Antibody Fv variants against a molybdopterin synthase sulfur carrier subunit

The target is the molybdopterin synthase sulfur carrier subunit from Micropruina.

Target sequence: MKIRYFAGAAEAAGVTEETIESDFEVTVAELVDQLSADRERLAKVLAVSTLLIDGRPTHVRTEYVSPGAQIDVLPPFAGG

Starting Fv, numbered sequentially along each chain: VH: QVQLQESGPGLVKPSETLSLTCTVSGFKVEYNILHWVRQAPGKGLEWLGVIQQGGETEYNTPFTSRLTISVDTSKNQFSLKLSSVTAADTAVYYCARSRLQAIEHWGQGTLVTVSS VL: EIVLTQSPDFQSVTPKEKVTITCRASQSVSSRLHWYQQKPDQSPKLLIKHASTLESGIPSRFSGSGSGTDFTLTINSLEAEDAATYYCQQAHRGLLTFGQGTKLEIK

This is the structural model for those sequences.
């Protein structure tokens, strides 16, 4: 899986992209948990971000993500 | 360092509600995937259910009508309530944390006996 | 529901021997199968995750293989402290089940 972080998500992650290698599909919830490990600031951002799976937004955390998927992390825009 | 510790009454009367709390350290309950698993004396492991980030739960089919798993973010705890217990619910109860659905961290377990 | 069936239920083993434990799933679980060791009066301990990945701190004599429905845990040179009960666990579609367990005892 290839992860791209946008805006405040990139700042919280400390990188603009990363790769998660897996031989099997995982749920969105499992992916978020993996990305959040030991990164509390990113965990907070991911909790409120929209995730795109191969360009399509997901609102269902139980949806499966394939090992080759492209994930885009889009945080909400800041107010003010 | 990650730690999980179960607490609650060791004895529960039949037909009452079994209530356990897991206190965790080294991580926040609201950002993690957390499970309850039990083991009857001399028997194998039985998965009870999971609570995911945001509070979404899944329960093992036999327990869907009796089981509630919840989090308390202010105390950094998550809990189990199992209603209408019988002697068949006597077991060691474990709380646990997973990564990609492999359970990497287990509590020490607490024995709950259901007896009159 | 996915049922995991382990074989054997029990095995008496000699130190330094190679030990093989199998786990069969009633339907494909891909590589979402994990192995645990449990010693008497202890919590389970993760040994192998995702069929073949050794958990940090686990001795290299432990290995796992398989995909789909048929999985194997191997202990290449058994040590006395490996006497324990071993469980496989699957997590397909977010529903976890455990195998019935395999107990290893030292002769």
């Amino acid at each position: 899986m290839k992860i791209r972080y946008f805006a405040g998500a990139a700042e919280a992650a400390g990188v603009t992209e990363e790769t998660i290698e897996s031989d099997f599909e995982v749920t969105v919830a499992e992916l978020v948990d993996q990305l959040s490990a030991d990164r509390e600031r990113l965990a907070k951002v991911l909790a409120v971000s929209t995730l795109l799976i191969d360009g399509r937004p997901t609102h269902v955390r139980t949806e499966y993500v394939s090992p080759g998927a492209q994930i885009d992390v889009l945080p909400p825009f800041a107010g003010g | 360092q990650v730690q999980l510790q179960e607490s609650g009454p060791g004895l529960v009367k039949p037909s009452e509600t079994l209530s356990l709390t897991c206190t965790v350290s080294g991580f926040k309950v609201e950002y993690n995937i957390l499970h309850w698993v039990r083991q009857a004396p001399g028997k194998g492991l039985e998965w009870l259910g999971v609570i995911q980030q945001g509070g979404e739960t899944e329960y093992n089919t036999p327990f869907t009508s009796r089981l509630t798993i919840s989090v308390d973010t202010s105390k950094n705890q998550f809990s189990l309530k199992l209603s209408s217990v019988t002697a068949a619910d006597t077991a060691v109860y474990y709380c646990a944390r997973s990564r990609l659905q492999a359970i990497e961290h287990w509590g020490q377990g607490t024995l709950v006996t259901v007896s009159s | 529901e996915i049922v995991l069936t382990q074989s054997p239920d029990f095995q008496s083993v000699t130190p330094k021997e190679k030990v093989t434990i199998t786990c069969r799933a009633s339907q494909s679980v891909s590589s979402r199968l994990h192995w645990y060791q449990q010693k008497p009066d202890q919590s389970p301990k993760l040994l192998i995750k995702h069929a073949s990945t050794l958990e940090s701190g686990i001795p290299s004599r432990f290995s796992g293989s398989g995909s789909g429905t048929d999985f194997t845990l191997t202990i290449n040179s058994l040590e006395a402290e490996d006497a324990a009960t071993y469980y496989c666990q699957q997590a397909h579609r977010g529903l976890l089940t455990f195998g019935q367990g395999t107990k290893l005892e030292i002769k």

All structures and outcomes described here are model predictions, and none has been measured experimentally.

Introducing VL S30T gives no appreciable shift in predicted binding. Serine at this CDR-L1 position only grazes target F24, and threonine does the same despite its extra methyl group. The starting sequence remains the working design.

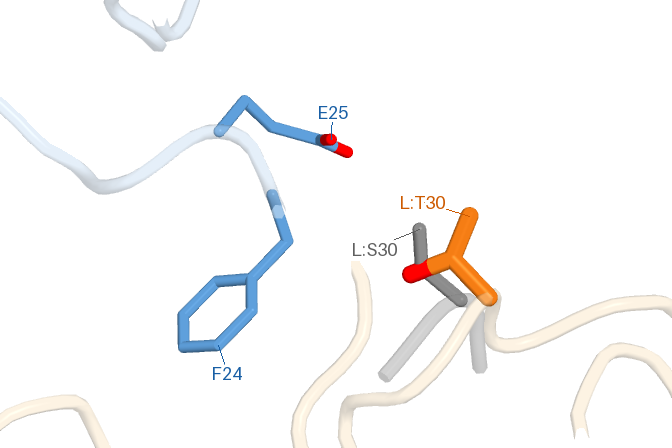
VL S30T near target F24 and E25, with the old side chain in gray, the new one in orange and target residues in blue. Here and below, any dashes link polar atoms that lie close in one sampled model; some don't hold up in repeat predictions, and the text doesn't count them.

With VL G94S in place, the Fv is predicted to bind about as well as before. The CDR-L3 glycine lightly touches target Y64, whereas serine brushes target T27 and T62. A hydrogen bond from VL R32 to the backbone of target E25 disappears at no evident cost. The mutation is not kept.

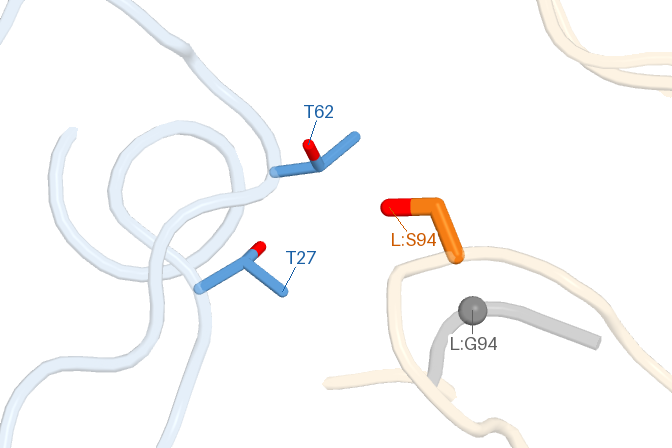
VL G94S beside target T27 and T62.

With VH N32D and VL R93N, the modelled complex seems more loosely bound. In the working design, VH N32 in CDR-H1 grazes target D33, while VL R93 in CDR-L3 lies against target Y64 and hydrogen-bonds to it through its own backbone. The variant cannot be placed reliably on the target. An acid near D33 or poorer packing against Y64 could be responsible, and neither mutation is retained.

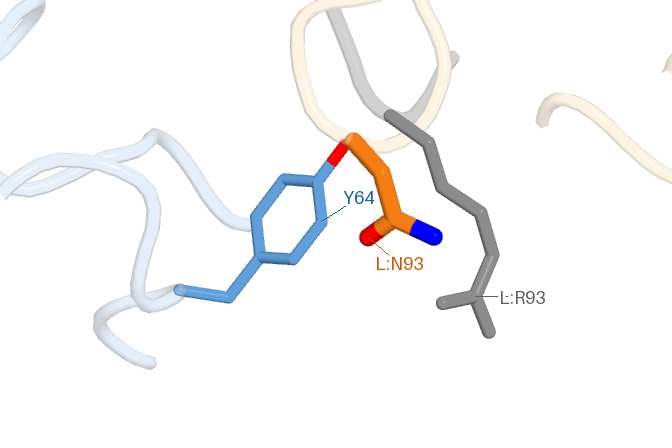
VL R93N with target Y64.

With VH Q52D and VH E56S, both in CDR-H2, the prediction is that the Fv may well bind more tightly. VH Q52 rests against target A29, whereas aspartate forms a salt bridge with target R61. VH E56 only skims target R61 and T62, and serine makes no steady contact. The new charge pair is the likelier source of the gain, although this variant does not separate the mutations. Both enter the working design.

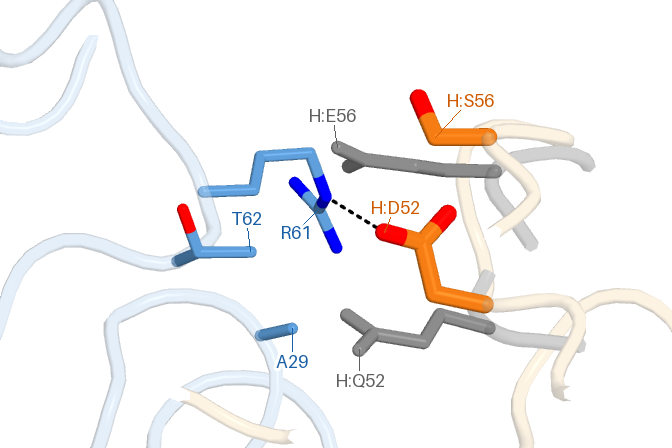
VH Q52D and VH E56S with target A29, R61 and T62.

The pairing of VH Q53M with VL R93V is computed to be strongly unfavorable. VH Q53 in CDR-H2 contacts target V32 and hydrogen-bonds to target R61 and the backbone of target A29. Methionine lacks the amide suited to such bonds, and valine offers target Y64 a shorter side chain than VL R93 does. No reliable bound structure is available to test either explanation, and the pair is dropped.

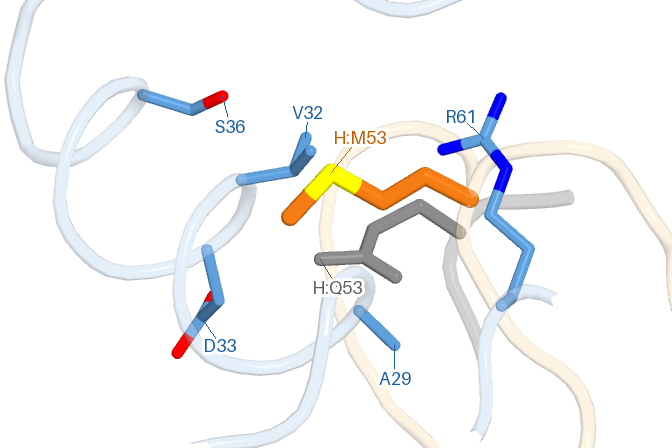
VH Q53M with target A29, V32, D33, S36 and R61.

Introducing VH E58Q and VL H92D improves predicted binding. In CDR-H2, glutamine settles against target T62, which glutamate hardly reaches. In CDR-L3, aspartate turns a marginal contact with target Y64 into a hydrogen bond, as suits a carboxylate beside a tyrosine hydroxyl. VH D52 also gains packing against target R61. Either mutation may contribute, and both are carried forward.

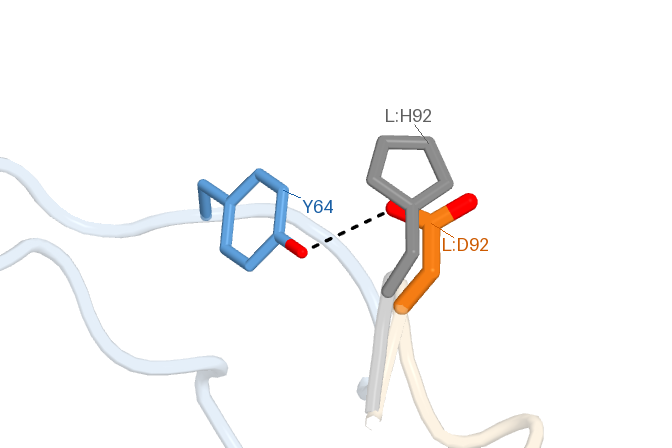
VL H92D beside target Y64.

With VH Q101E and VL A91S in place, the Fv is predicted to bind worse. VH Q101 in CDR-H3 lies against target E30 and hydrogen-bonds to it. Glutamate brings a like charge close to that acid, which probably outweighs the new backbone hydrogen bonds to E30 from VH L100 and VH E101. VL position 91 stays marginal to target Y64, but VL D92 loses its bond to that tyrosine. The working design is unchanged.

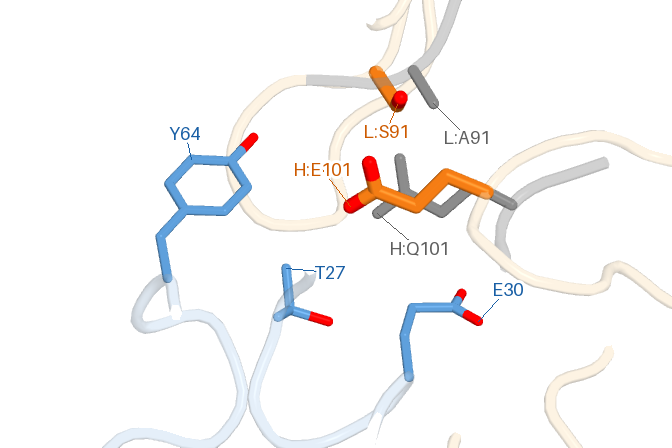
VH Q101E and VL A91S with target T27, E30 and Y64.

With VH S56E, the modelled complex seems about as tightly bound. Serine and the restored glutamate both make only glancing contact with target R61. This indifference suggests that VH Q52D supplies the gain seen when positions 52 and 56 change together. Serine stays in the working design.

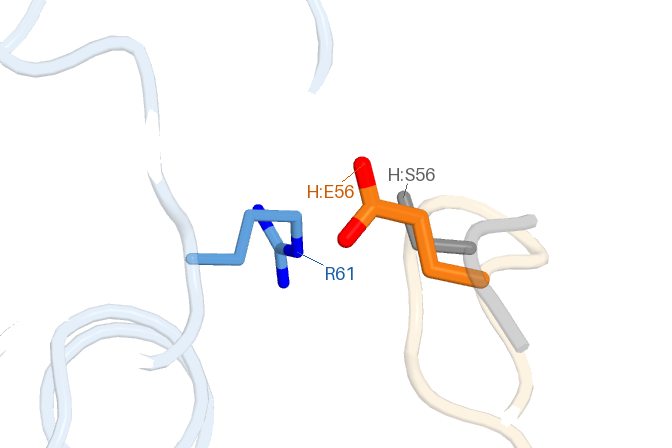
VH S56E near target R61.

With VL R32I, the Fv may well bind less tightly, according to the prediction. This CDR-L1 arginine lies against target E25 and Y64 and forms a salt bridge with E25. Isoleucine scarcely reaches either residue, so the position appears to benefit from both length and positive charge. Arginine is retained.

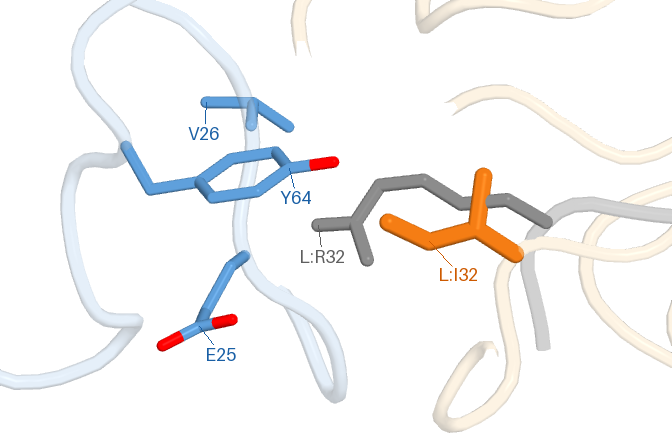
VL R32I with target E25, V26 and Y64.

VH I33V together with VL A91L is strongly unfavorable for predicted binding. VH I33 in CDR-H1 spans A29, E30 and D33 on a target helix, while the smaller valine retains only D33. Leucine at VL 91 adds bulk but merely brushes target E30 and Y64. Packing of VH Y31 against target K44 and of VH D52 against target R61 is lost, as is the bond from VH Q53 to R61. Either mutation might shift how the Fv sits, and neither is kept.

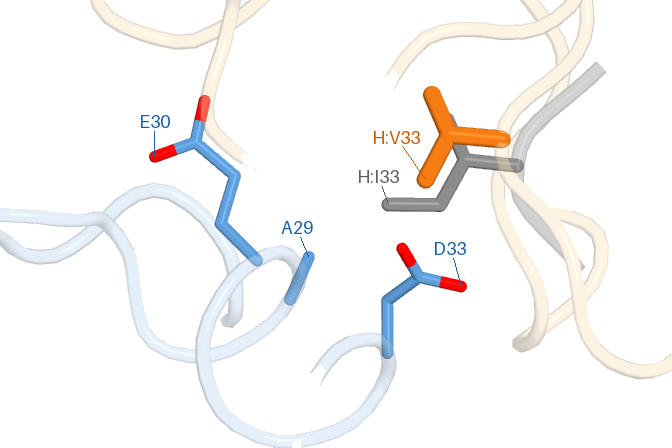
VH I33V with target A29, E30 and D33.

Introducing VH Q53D and VH Q101R brings a large decline in predicted binding. The pair replaces glutamines that hydrogen-bond to the target, VH Q53 to R61 and the A29 backbone, and VH Q101 to E30. The new charges look complementary to R61 and E30, yet the variant has no dependable bound arrangement, so contacts cannot explain the result. It is set aside.

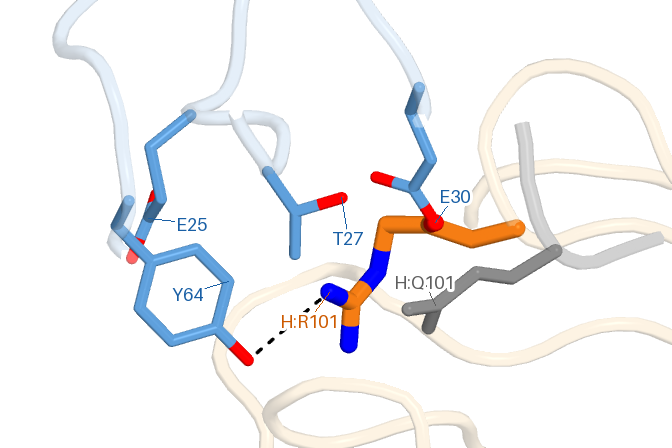
VH Q101R with target E25, T27, E30 and Y64.

With VH D52Y and VL R93G in place, the Fv is expected to bind far worse. Tyrosine contacts target A29, R61 and T62 but gives up the salt bridge to R61. Glycine keeps the backbone hydrogen bond to target Y64 but has no side chain to lay against it. VH Q53 loses its bond to R61 and VL D92 its bond to Y64. New bonds to Y64 from VH Q101 and the VL A91 backbone apparently fail to compensate, and the pair is dropped.

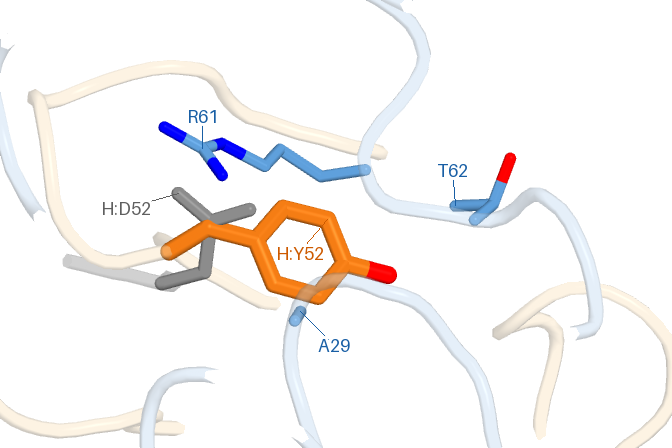
VH D52Y with target A29, R61 and T62.

With VH Q101G, the modelled complex seems much more tightly bound. Glycine gives up glutamine's hydrogen bond and packing with target E30 and hardly touches that residue, so the contacts do not explain the gain. Removing the side chain may relieve crowding or let CDR-H3 adopt a more favorable backbone shape. The mutation joins the working design.

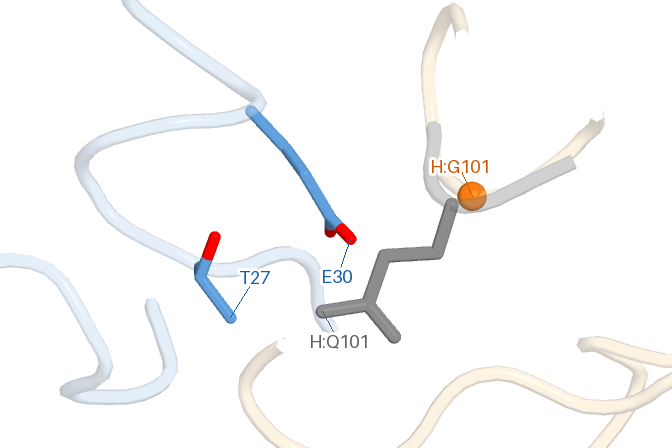
VH Q101G near target T27 and E30.

With VH N32Q and VL H50M, the model suggests that the Fv may well bind more weakly. Local contacts change little: VH position 32 still grazes target D33, and methionine in CDR-L2 rests against target F24 as histidine does. The cost may arise elsewhere, since target R61 loses its salt bridge with VH D52 and its hydrogen bond with VH Q53, and VH I33 loses packing against D33. VH Q53 does gain contact with target V32. Neither mutation is adopted.

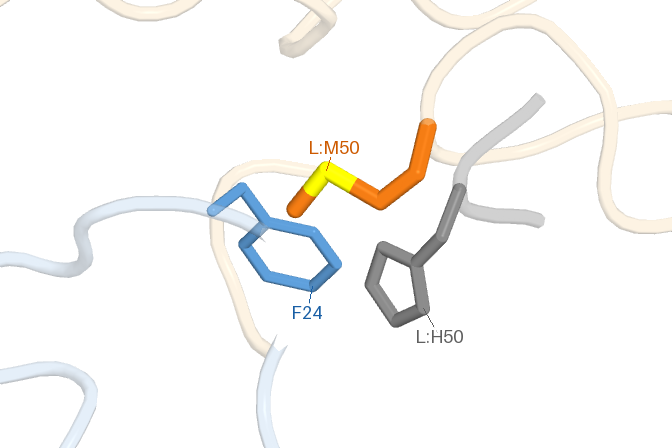
VL H50M beside target F24.

The combination of VH S98T and VL D92R is computed to be unfavorable. Serine and threonine at this CDR-H3 position both just skim target D33. Arginine at VL 92 forfeits aspartate's hydrogen bond to target Y64, and VL R32 also stops packing against that tyrosine. These losses plausibly outweigh a new contact between VH L100 and target F24. The working design stands.

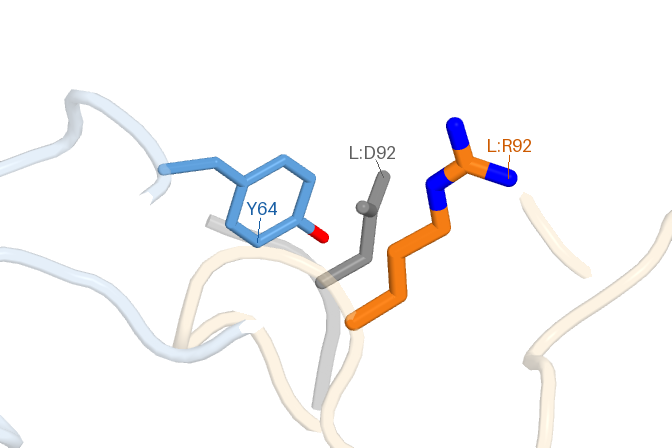
VL D92R beside target Y64.

Introducing VH Y31R and VL R93Y sharply lowers predicted binding. VH Y31 in CDR-H1 covers helical target residues A43 and K44, while arginine keeps A43 and trades K44 for a salt bridge with target E40. Tyrosine at VL 93 preserves the packing and backbone bond with target Y64, and the VL A91 backbone gains a bond there. However, VL D92 loses its bond to Y64, VH I33 its packing against target D33, and VL R32 its packing against target F24. These scattered losses may explain the decline, and the pair is discarded.

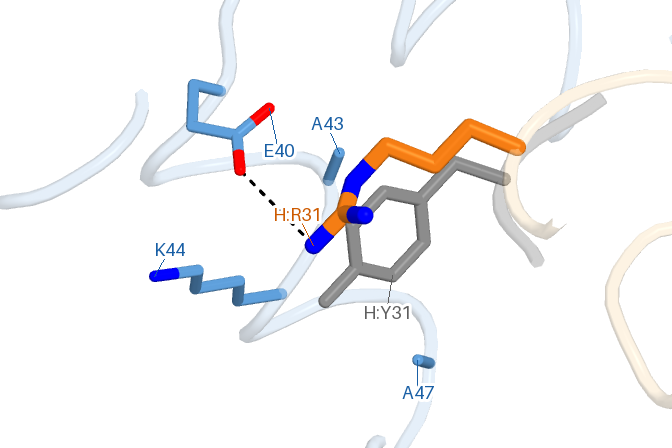
VH Y31R with target E40, A43, K44 and A47.

With VH I33M and VH S98M in place, the Fv is predicted to bind far worse. VH M33 keeps isoleucine's contacts with target A29, E30 and D33 and adds a backbone hydrogen bond to D33, against which VH Q53 now also rests. VH M98 grazes D33, as serine does, and E30 as well. The contacts do not account for the loss, although two long, flexible side chains may be costly to accommodate. Neither is kept.

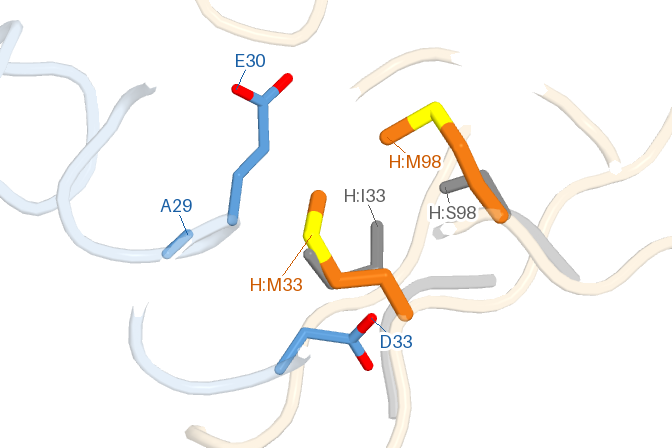
VH I33M and VH S98M with target A29, E30 and D33.

With VH N32H and VL R32N, predicted binding is weaker. Histidine gains a hydrogen bond to target D33, which VH N32 only brushes. Asparagine at VL 32 makes no steady contact, whereas arginine lies against target F24 and Y64, hydrogen-bonds to Y64 and pairs with target E25. Losing the arginine is the likelier cause, in line with VL R32I, and the variant is not adopted.

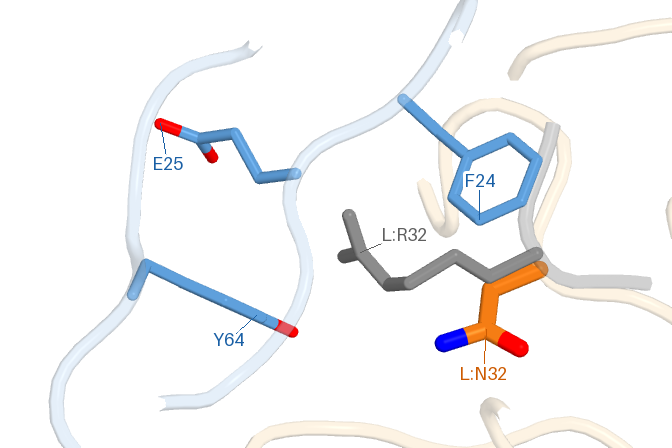
VL R32N with target F24, E25 and Y64.

The best design overall carries VH Q52D, E56S, E58Q and Q101G together with VL H92D. It is predicted to bind far better than the starting Fv, and its interface is modelled with confidence.

Final sequence: VH: QVQLQESGPGLVKPSETLSLTCTVSGFKVEYNILHWVRQAPGKGLEWLGVIDQGGSTQYNTPFTSRLTISVDTSKNQFSLKLSSVTAADTAVYYCARSRLGAIEHWGQGTLVTVSS VL: EIVLTQSPDFQSVTPKEKVTITCRASQSVSSRLHWYQQKPDQSPKLLIKHASTLESGIPSRFSGSGSGTDFTLTINSLEAEDAATYYCQQADRGLLTFGQGTKLEIK

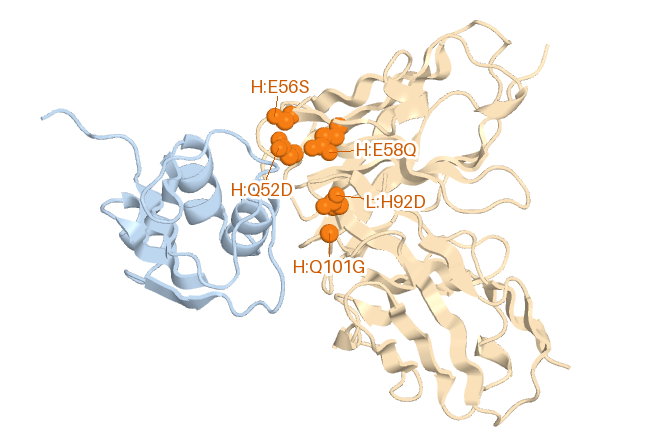
The final complex, with the target in pale blue, the Fv in pale orange and side chains that differ from the start as orange spheres.

The predictions favor a VH that combines polar partners with closely fitted packing. Target R61 is best met by aspartate at VH 52 and glutamine at VH 53, with glutamine at VH 58 against neighboring target T62. Isoleucine at VH 33 fits the target helix at A29, E30 and D33, and tyrosine at VH 31 covers target A43 and K44. Glycine at VH 101, beside target E30, gives the clearest gain from a single mutation. The final model also has salt bridges from VH K28 to target E40 and from VH R99 to target D33, with VH L100 against target V26, E30 and Q34, although no variant tests these positions.

On VL, the predictions favor surrounding target Y64 with a long, basic arginine at position 32 that also reaches target F24 and E25, a hydrogen-bond acceptor such as aspartate at 92, and arginine at 93. Histidine at VL 50 adds contact with target F24, while VL 30, VL 94 and VH 56 are indifferent to the substitutions tried.

The predictions disfavor shortening VL R32. Less certainly, because the evidence comes from paired mutations, they also disfavor either charge at VH 101, a smaller or more flexible residue at VH 33, and replacement of VH Y31, N32, D52, Q53 or S98 or of VL H50, D92 or R93. A new hydrogen bond or salt bridge does not by itself ensure better predicted binding, particularly when existing contacts with target R61 or Y64 are lost.